The starting design was a 71-residue, three-helix minibinder modelled against a DUF2383 domain-containing protein from Eubacteriales.

Target: MDNQTVLLLNEVVKNAEMGKNTVTQLLGITDDERLKIHLNRQLATYEDLSKRANAMLAVEGEQAEGQNAFTKLNAKMGVKMQTMYDKSPRKIAEMLIEGSHVGVTDMTIAIKDAPDANPGAVALAQRLQHAENEYAGELNVFL

Starting binder: ERERSSSEVESDLEEVRRLFREVRRRARSLSSSEASAALDAARSIALAAIFAVFQGDDELYDEAIRQLRSL

The two are predicted to dock like this:
Amino acid sequence: MDNQTVLLLNEVVKNAEMGKNTVTQLLGITDDERLKIHLNRQLATYEDLSKRANAMLAVEGEQAEGQNAFTKLNAKMGVKMQTMYDKSPRKIAEMLIEGSHVGVTDMTIAIKDAPDANPGAVALAQRLQHAENEYAGELNVFL
Amino acid sequence: ERERSSSEVESDLEEVRRLFREVRRRARSLSSSEASAALDAARSIALAAIFAVFQGDDELYDEAIRQLRSL
Repeated sequence: MDNQTVLLLNEVVKNAEMGKNTVTQLLGITDDERLKIHLNRQLATYEDLSKRANAMLAVEGEQAEGQNAFTKLNAKMGVKMQTMYDKSPRKIAEMLIEGSHVGVTDMTIAIKDAPDANPGAVALAQRLQHAENEYAGELNVFL
Repeated sequence: ERERSSSEVESDLEEVRRLFREVRRRARSLSSSEASAALDAARSIALAAIFAVFQGDDELYDEAIRQLRSL
């Protein structure tokens, strides 16, 4: 597996795992059943894409990096998230829409930077990119 | 606590997006391990910045921006 393919697959794993962790936290916070349905669909997609990217890395004798960076900033954010005053579906959707846009930008650049990557890896990265775009659009129903 | 206008929110979010793109561009010239570490940090910091914008948390936002710029 070439360097571009390994880098791209690691990007997919890292982005999907971040999405999974974020959605998991929000599932523990929100009481809105319509939002929970959406979040559970996102979670399933992130888990599937992470699993597929890891499987491709394993076929080549590679293993994905096991964790995203953990910082004091993220710990502080996590505590503040658990104690949010405004847990409305609208507020949560606003934050997730912007997070999804960052994810799209990240994957767009990663794909462009990997022109020689394995076509299957590119397709998987594009699936994540498209999913992030779709999520941003779907969340608009919460205003 | 401070009330933020839609214009201020959009301006702050645009700065986050701009800085994230800059980290991505610099990462192209780094080693694989250095690029991975920088991008991991950038994703995490960007998330915290976005959260801070929508929470009106100026202290968290300023710290996130400072860290994002240092990458």

The binder's helix 1 lay along the target helix running from Glu98 to Asp113. Helix 2 ran from a polar region around the target's Glu11 and Lys14 to a methionine-rich patch including Met77, Met81, Met84 and Met95, while helix 3 touched the target's Leu73 and Lys76.

All structures here, and every gain, loss or lack of change in binding, were computed rather than measured. Each mutant was made from the parent, meaning the best design so far, and replaced it only if predicted to bind better. Edited positions always belong to the binder.

## Mutant 1: Phe51Val

Phe51, on helix 2, packed against the target's Met77, Lys80, Met81, Met84 and Met95. Valine there was predicted to impair binding. It no longer reached Met84 or Met95, suggesting that this patch needed a larger hydrophobic side chain.

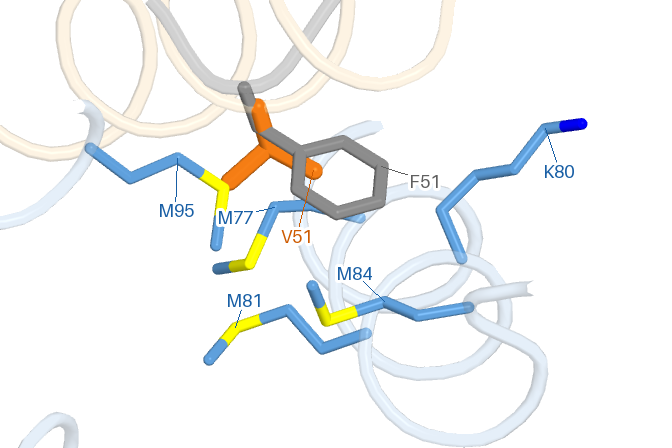
Phe51Val beside the target's Met77, Lys80, Met81, Met84 and Met95, with the old side chain gray, the new one orange and target residues blue. Dashes in these pictures mark polar contacts in a single prediction; a bond that most other predictions lack is treated as absent in the text.

## Mutant 2: Leu47Val

Leu47, a turn earlier, rested on the target's Met77. Predicted binding was essentially unchanged with valine. It kept Met77 and also touched the target's Met18, so one aliphatic side chain apparently served as well as the other.

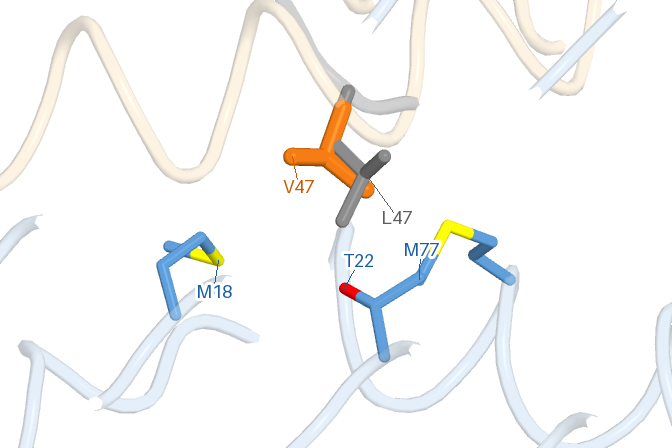
Leu47Val with the target's Met18, Thr22 and Met77.

## Mutant 3: Arg43Lys

Arg43, on helix 2, formed salt bridges with the target's Glu11 and Asp106 and leaned on Met18. The edit was predicted to impair binding. Lysine kept those contacts and added Asn15, so charge alone seemed insufficient. Arginine's broad guanidinium group may hydrogen-bond to the carboxylates with better geometry.

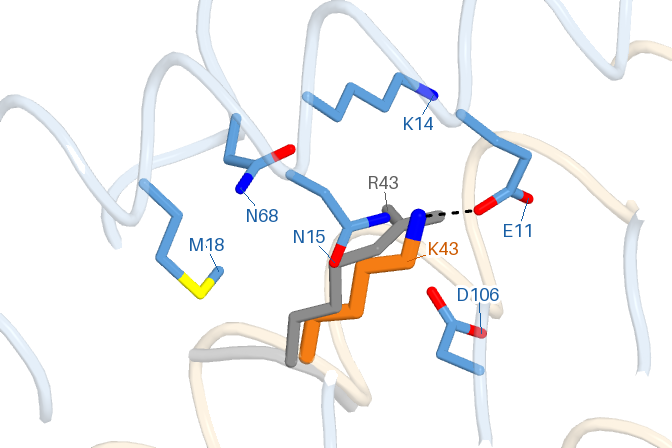
Arg43Lys with the target's Glu11, Asn15, Met18 and Asp106.

## Mutant 4: Phe54Met

Phe54, near the end of helix 2, lay against the target's Glu94, Met95 and Glu98. With methionine, predicted binding was impaired. Those contacts survived, and a backbone hydrogen bond to the target's Lys91 appeared. A rigid, flat ring probably covered this surface better than a flexible chain.

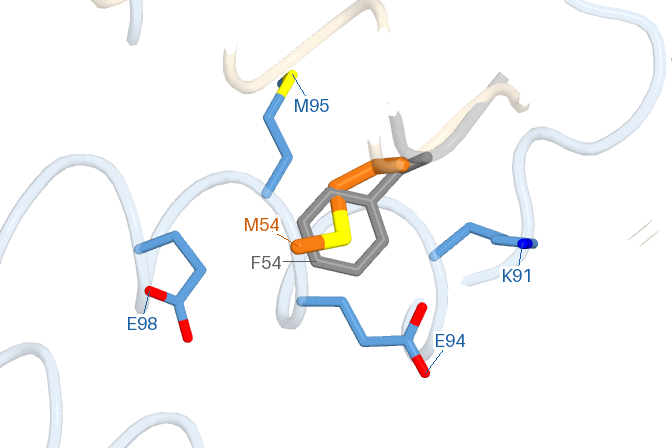
Phe54Met with the target's Lys91, Glu94, Met95 and Glu98.

## Mutant 5: Leu13Asn and Arg43Ser

Leu13, on helix 1, touched the target's Glu98, while Arg43 bridged Glu11 and Asp106. Together the edits were predicted to impair binding severely. No reliable bound arrangement emerged. Lost salt bridges and lost hydrophobic packing were both plausible causes.

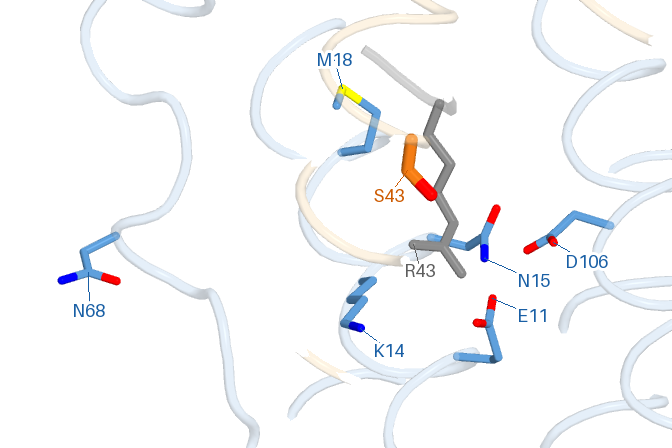
Arg43Ser with the target's Glu11, Met18 and Asp106.

## Mutant 6: Gln67Pro

Gln67, on helix 3, only grazed the target's Leu73. Proline was predicted to impair binding. It packed against the target's Phe70, but proline lacks a backbone NH for helical hydrogen bonding and may have strained the helix.

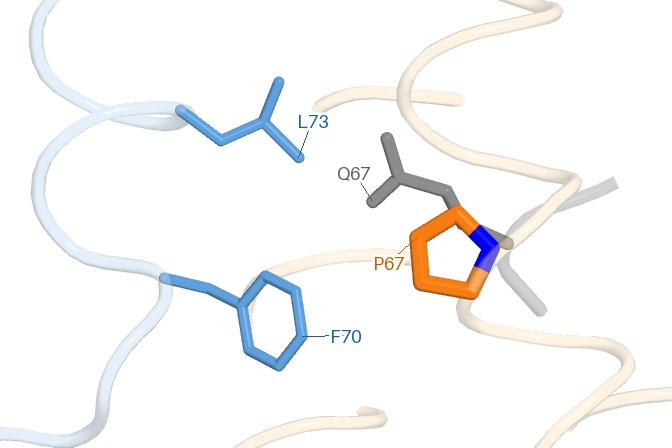
Gln67Pro with the target's Phe70 and Leu73.

## Mutant 7: Arg24Val and Ser44Tyr

Arg24, on helix 1, paired with the target's Glu11 and Asp106 and packed on Ile109 and Ala110. Ser44, on helix 2, hydrogen-bonded to the target's Ala69 and Asn74. This combination was predicted to impair binding.

Val24 retained only Ile109. Tyr44 spread across the target's Met18, Asn68, Phe70 and Asn74 and hydrogen-bonded to Asn21, while the binder's Asp40 lost its salt bridge to Lys14. Either edit could have been responsible.

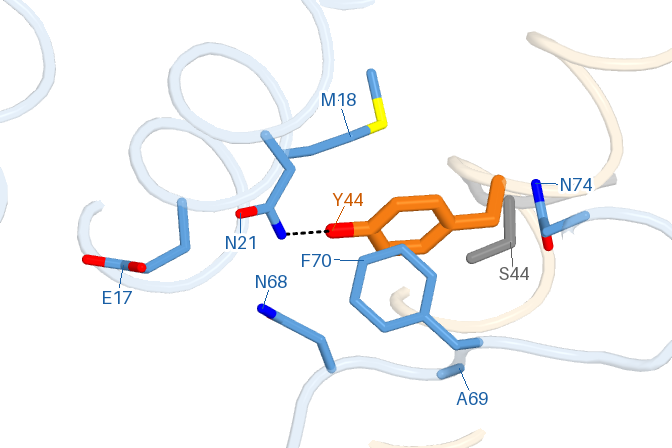
Ser44Tyr with the target's Met18, Asn21, Asn68, Phe70 and Asn74.

## Mutant 8: Ala41Ser

Ala41, on helix 2, had no consistent contact with the target. Serine left predicted binding about the same. It made no lasting contact either, which probably explained the tolerance.

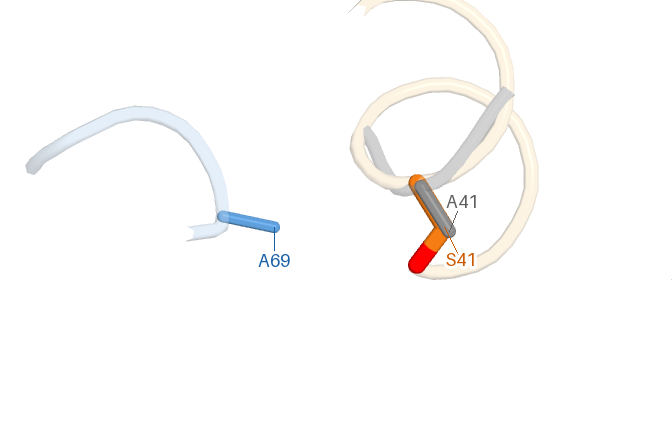
Ala41Ser with the target's Ala69.

## Mutant 9: Arg17His and Arg43Gln

Arg17, on helix 1, formed a salt bridge with the target's Glu98, as Arg43 did with Glu11 and Asp106. The pair of edits was predicted to impair binding greatly. His17 hydrogen-bonded to Glu98 and touched the target's His101 and Val102, while Gln43 hydrogen-bonded to Asn15 and kept Met18. Neutral hydrogen bonds seemed poor replacements for salt bridges on this acidic surface, though each edit's share was unknown.

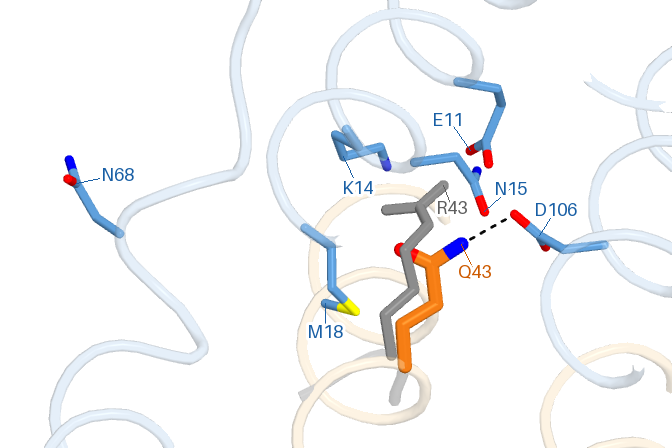
Arg43Gln with the target's Glu11, Asn15, Met18 and Asp106.

## Mutant 10: Phe51Asn and Glu63Gln

Phe51 sat in the target's methionine patch, and Glu63, on helix 3, touched the target's Leu73. A large impairment of binding was predicted. The complex could not be modelled with confidence. A small polar group among methionines was the likelier cause, given the valine result, but Glu63Gln was not tested alone.

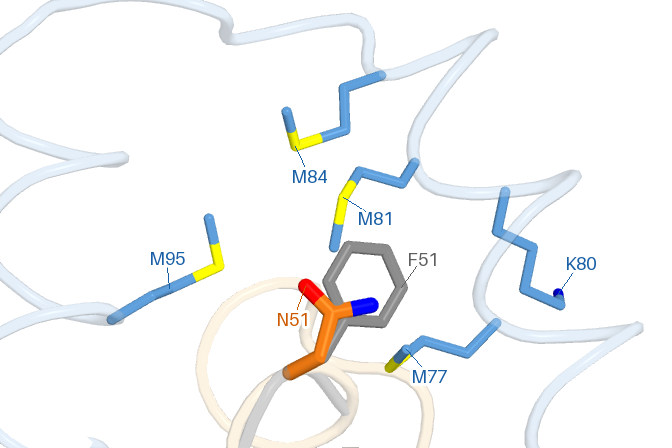
Phe51Asn, laid onto the parent's pose, with the target's Met77, Met81, Met84 and Met95.

## Mutant 11: Gln55Glu

Gln55, at the end of helix 2, packed against the target's Met84. Glutamate was predicted to impair binding. It scarcely reached Met84, perhaps because a negative charge was unwelcome beside that hydrophobic residue and the target's Asp86.

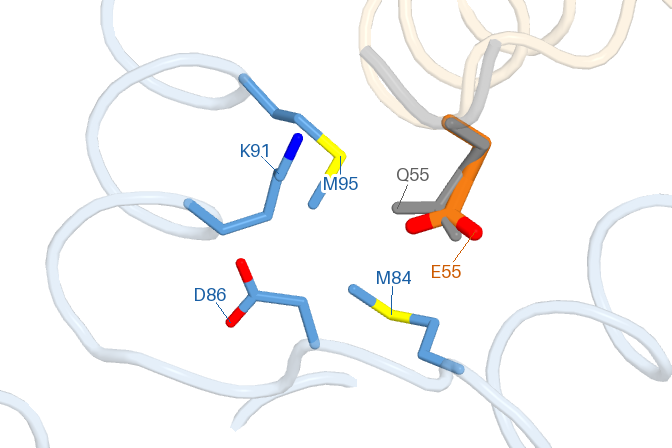
Gln55Glu with the target's Met84 and Asp86.

## Mutant 12: Ser36Lys and Arg43Leu

Ser36, early in helix 2, hydrogen-bonded to the target's Glu65, and Arg43 paired with Glu11 and Asp106. Predicted binding was impaired in this mutant. Lys36 touched the target's Asn10 instead, while Leu43 packed on Lys14, Asn15 and Met18 without salt bridges. That packing may have partly offset the lost charge, but the edits could not be separated.

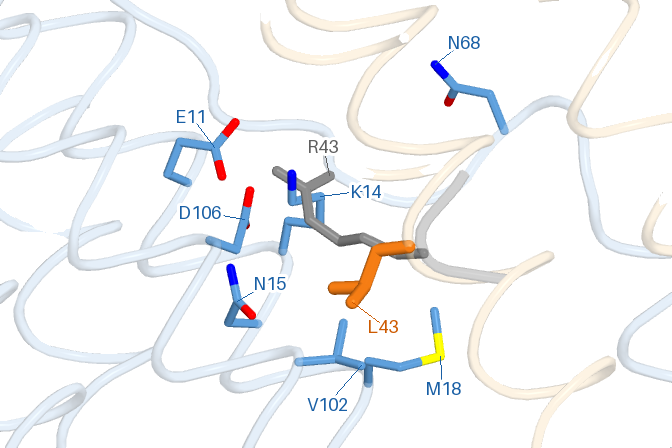
Arg43Leu with the target's Glu11, Lys14, Asn15, Met18 and Asp106.

## Mutant 13: Glu63Pro

Glu63 rested against the target's Leu73. Placing proline there was predicted to impair binding. Pro63 still touched Leu73, but the binder's Ala48 no longer did, and neighbouring contacts shifted. Distortion of helix 3 was a reasonable explanation.

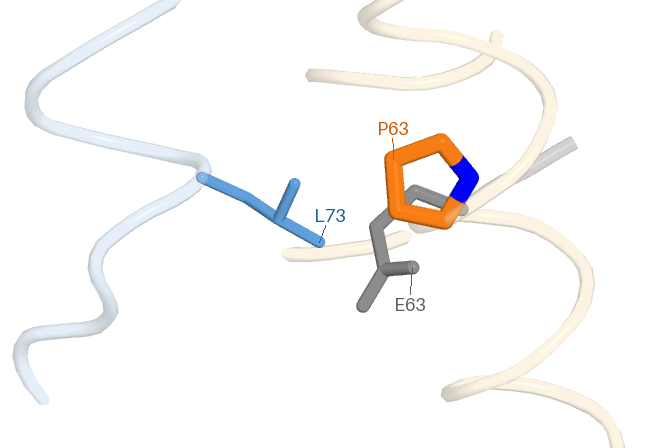
Glu63Pro with the target's Leu73.

## Mutant 14: Leu47Phe

Leu47 packed on the target's Met77. Phenylalanine was predicted to improve binding, and this mutant became the parent. The ring kept Met77 and extended to the target's Met18 and Thr22. Valine had also touched Met18 without benefit, so the gain probably came from filling the space more completely, out to Thr22.

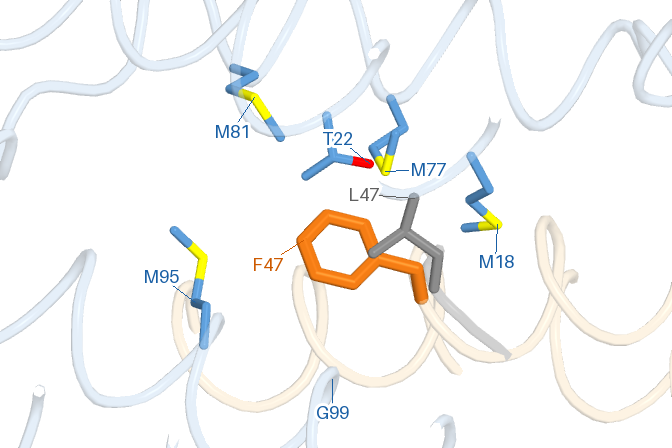
Leu47Phe with the target's Met18, Thr22 and Met77.

## Mutant 15: Phe54Lys

Phe54 covered the target's Glu94, Met95 and Glu98. Lysine was predicted to impair binding sharply. It gained a salt bridge to Glu94 and a backbone hydrogen bond to Lys91, but lost Glu98. As with methionine, the ring's packing seemed to be missed, and an exposed ion pair did not make up for it.

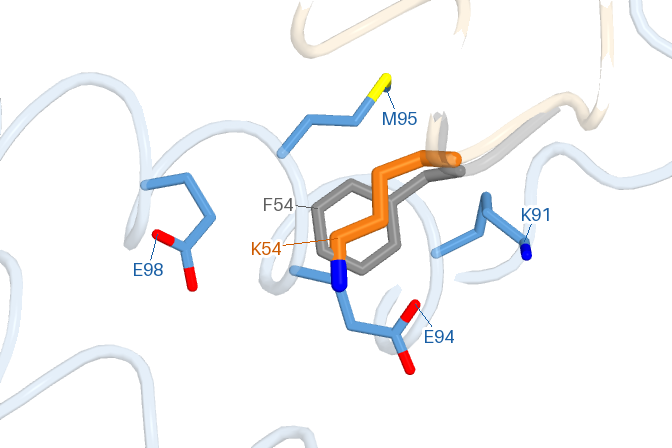
Phe54Lys with the target's Lys91, Glu94, Met95 and Glu98.

## Mutant 16: Ser32Glu

Ser32, at the start of helix 2, only brushed the target's Asn3 and Leu7. Glutamate made no appreciable difference to predicted binding, so the parent kept serine. Glu32 packed on Leu7, a peripheral contact that apparently counted for little.

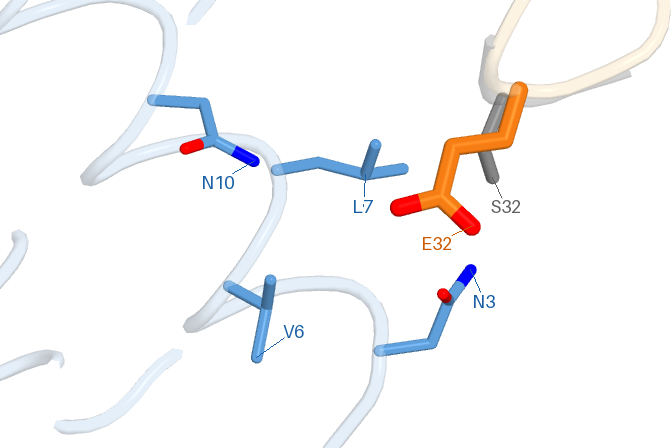
Ser32Glu with the target's Asn3 and Leu7.

## Mutant 17: Glu1His and Arg24Trp

Glu1, at the binder's N-terminus, had no stable target contact. Arg24 formed salt bridges with the target's Glu11 and Asp106 and packed on Asp106, Ile109 and Ala110. These edits were predicted to improve binding, and both joined Phe47 in the new parent.

His1 touched the target's Tyr85. Trp24 gave up the salt bridges but kept the packing and hydrogen-bonded to Asp106, plausibly because an indole offers both a broad hydrophobic face and an NH donor. The binder's Gln55 also gained hydrogen bonds to the backbone of the target's Tyr85 and Asp86. Neither edit could be credited alone.

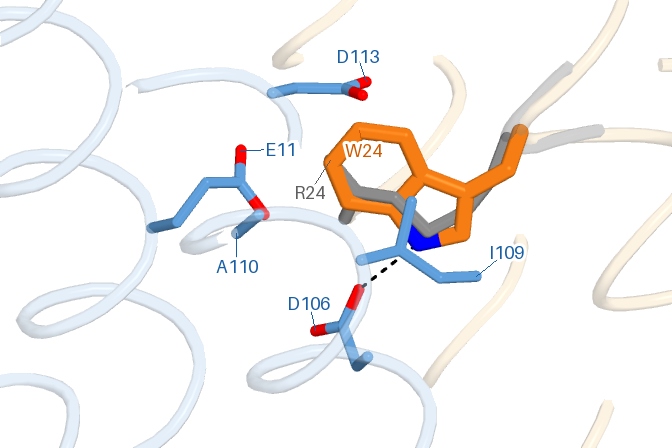
Arg24Trp with the target's Glu11, Asp106, Ile109 and Ala110.

## Mutant 18: Leu13Phe and Ala48Arg

Leu13 touched the target's Glu98, and Ala48, on helix 2, sat against Leu73 and Met77. The mutant was predicted to impair binding substantially. Phe13 kept Glu98, but Arg48 and the binder's Ile45 both lost Leu73. A long, charged side chain probably crowded this hydrophobic spot, although Phe13 may have contributed.

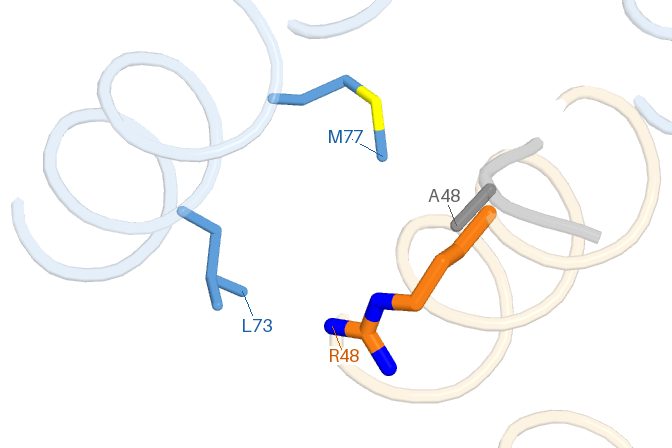
Ala48Arg with the target's Leu73 and Met77.

## Mutant 19: Arg43Asn

In this parent, Arg43 bridged the target's Glu11 and Asp106 and packed on Asn15 and Met18. Asparagine was predicted to impair binding severely. Short and uncharged, it lost the salt bridges and only skimmed Lys14, Asn15 and Met18. With Arg24 already replaced, Arg43 may have mattered all the more to those acidic residues.

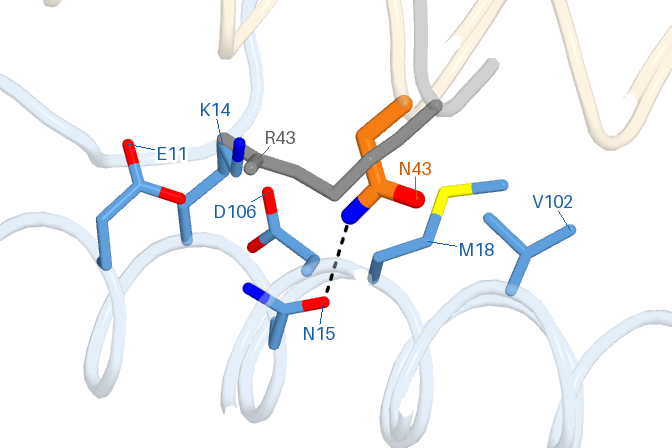
Arg43Asn with the target's Glu11, Lys14, Asn15, Met18 and Asp106.

## What the target wants

The best design was mutant 17, carrying Glu1His, Arg24Trp and Leu47Phe. It had a confidently modelled interface and was predicted to bind far better than the starting design.

Final binder: HRERSSSEVESDLEEVRRLFREVWRRARSLSSSEASAALDAARSIAFAAIFAVFQGDDELYDEAIRQLRSL

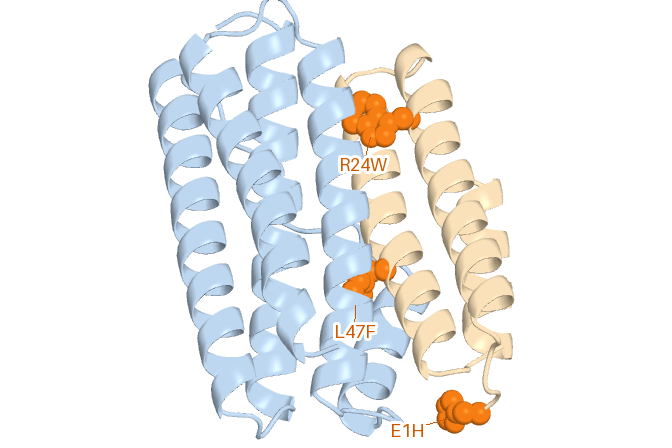
The final complex, with the target pale blue, the binder pale orange and the side chains that differ from the start shown as orange spheres.

The predictions favored a row of aromatic rings on the binder's helix 2: Phe47 against the target's Met18, Thr22 and Met77, Phe51 in the methionine patch, and Phe54 across Met95 and the flanking glutamates. They also favored arginine at binder position 43, facing the target's Glu11 and Asp106, where even lysine fell short. Neutral Gln55 was preferred to glutamate beside the target's Met84 and Asp86.

Evidence from paired edits was less certain. It favored Trp24 over the target's Asp106, Ile109 and Ala110, together with His1, and suggested keeping Arg17 opposite the target's Glu98 and a small residue at binder position 48. Positions 32 and 41 tolerated the edits tried.

The predictions argued against prolines in helix 3, smaller or polar replacements for Phe51, flexible chains in place of Phe54, and any of the tested substitutes for Arg43. Extra contacts alone did not ensure better predicted binding, which was best when aromatic side chains covered the hydrophobic surfaces and the Arg43 salt bridges stayed intact.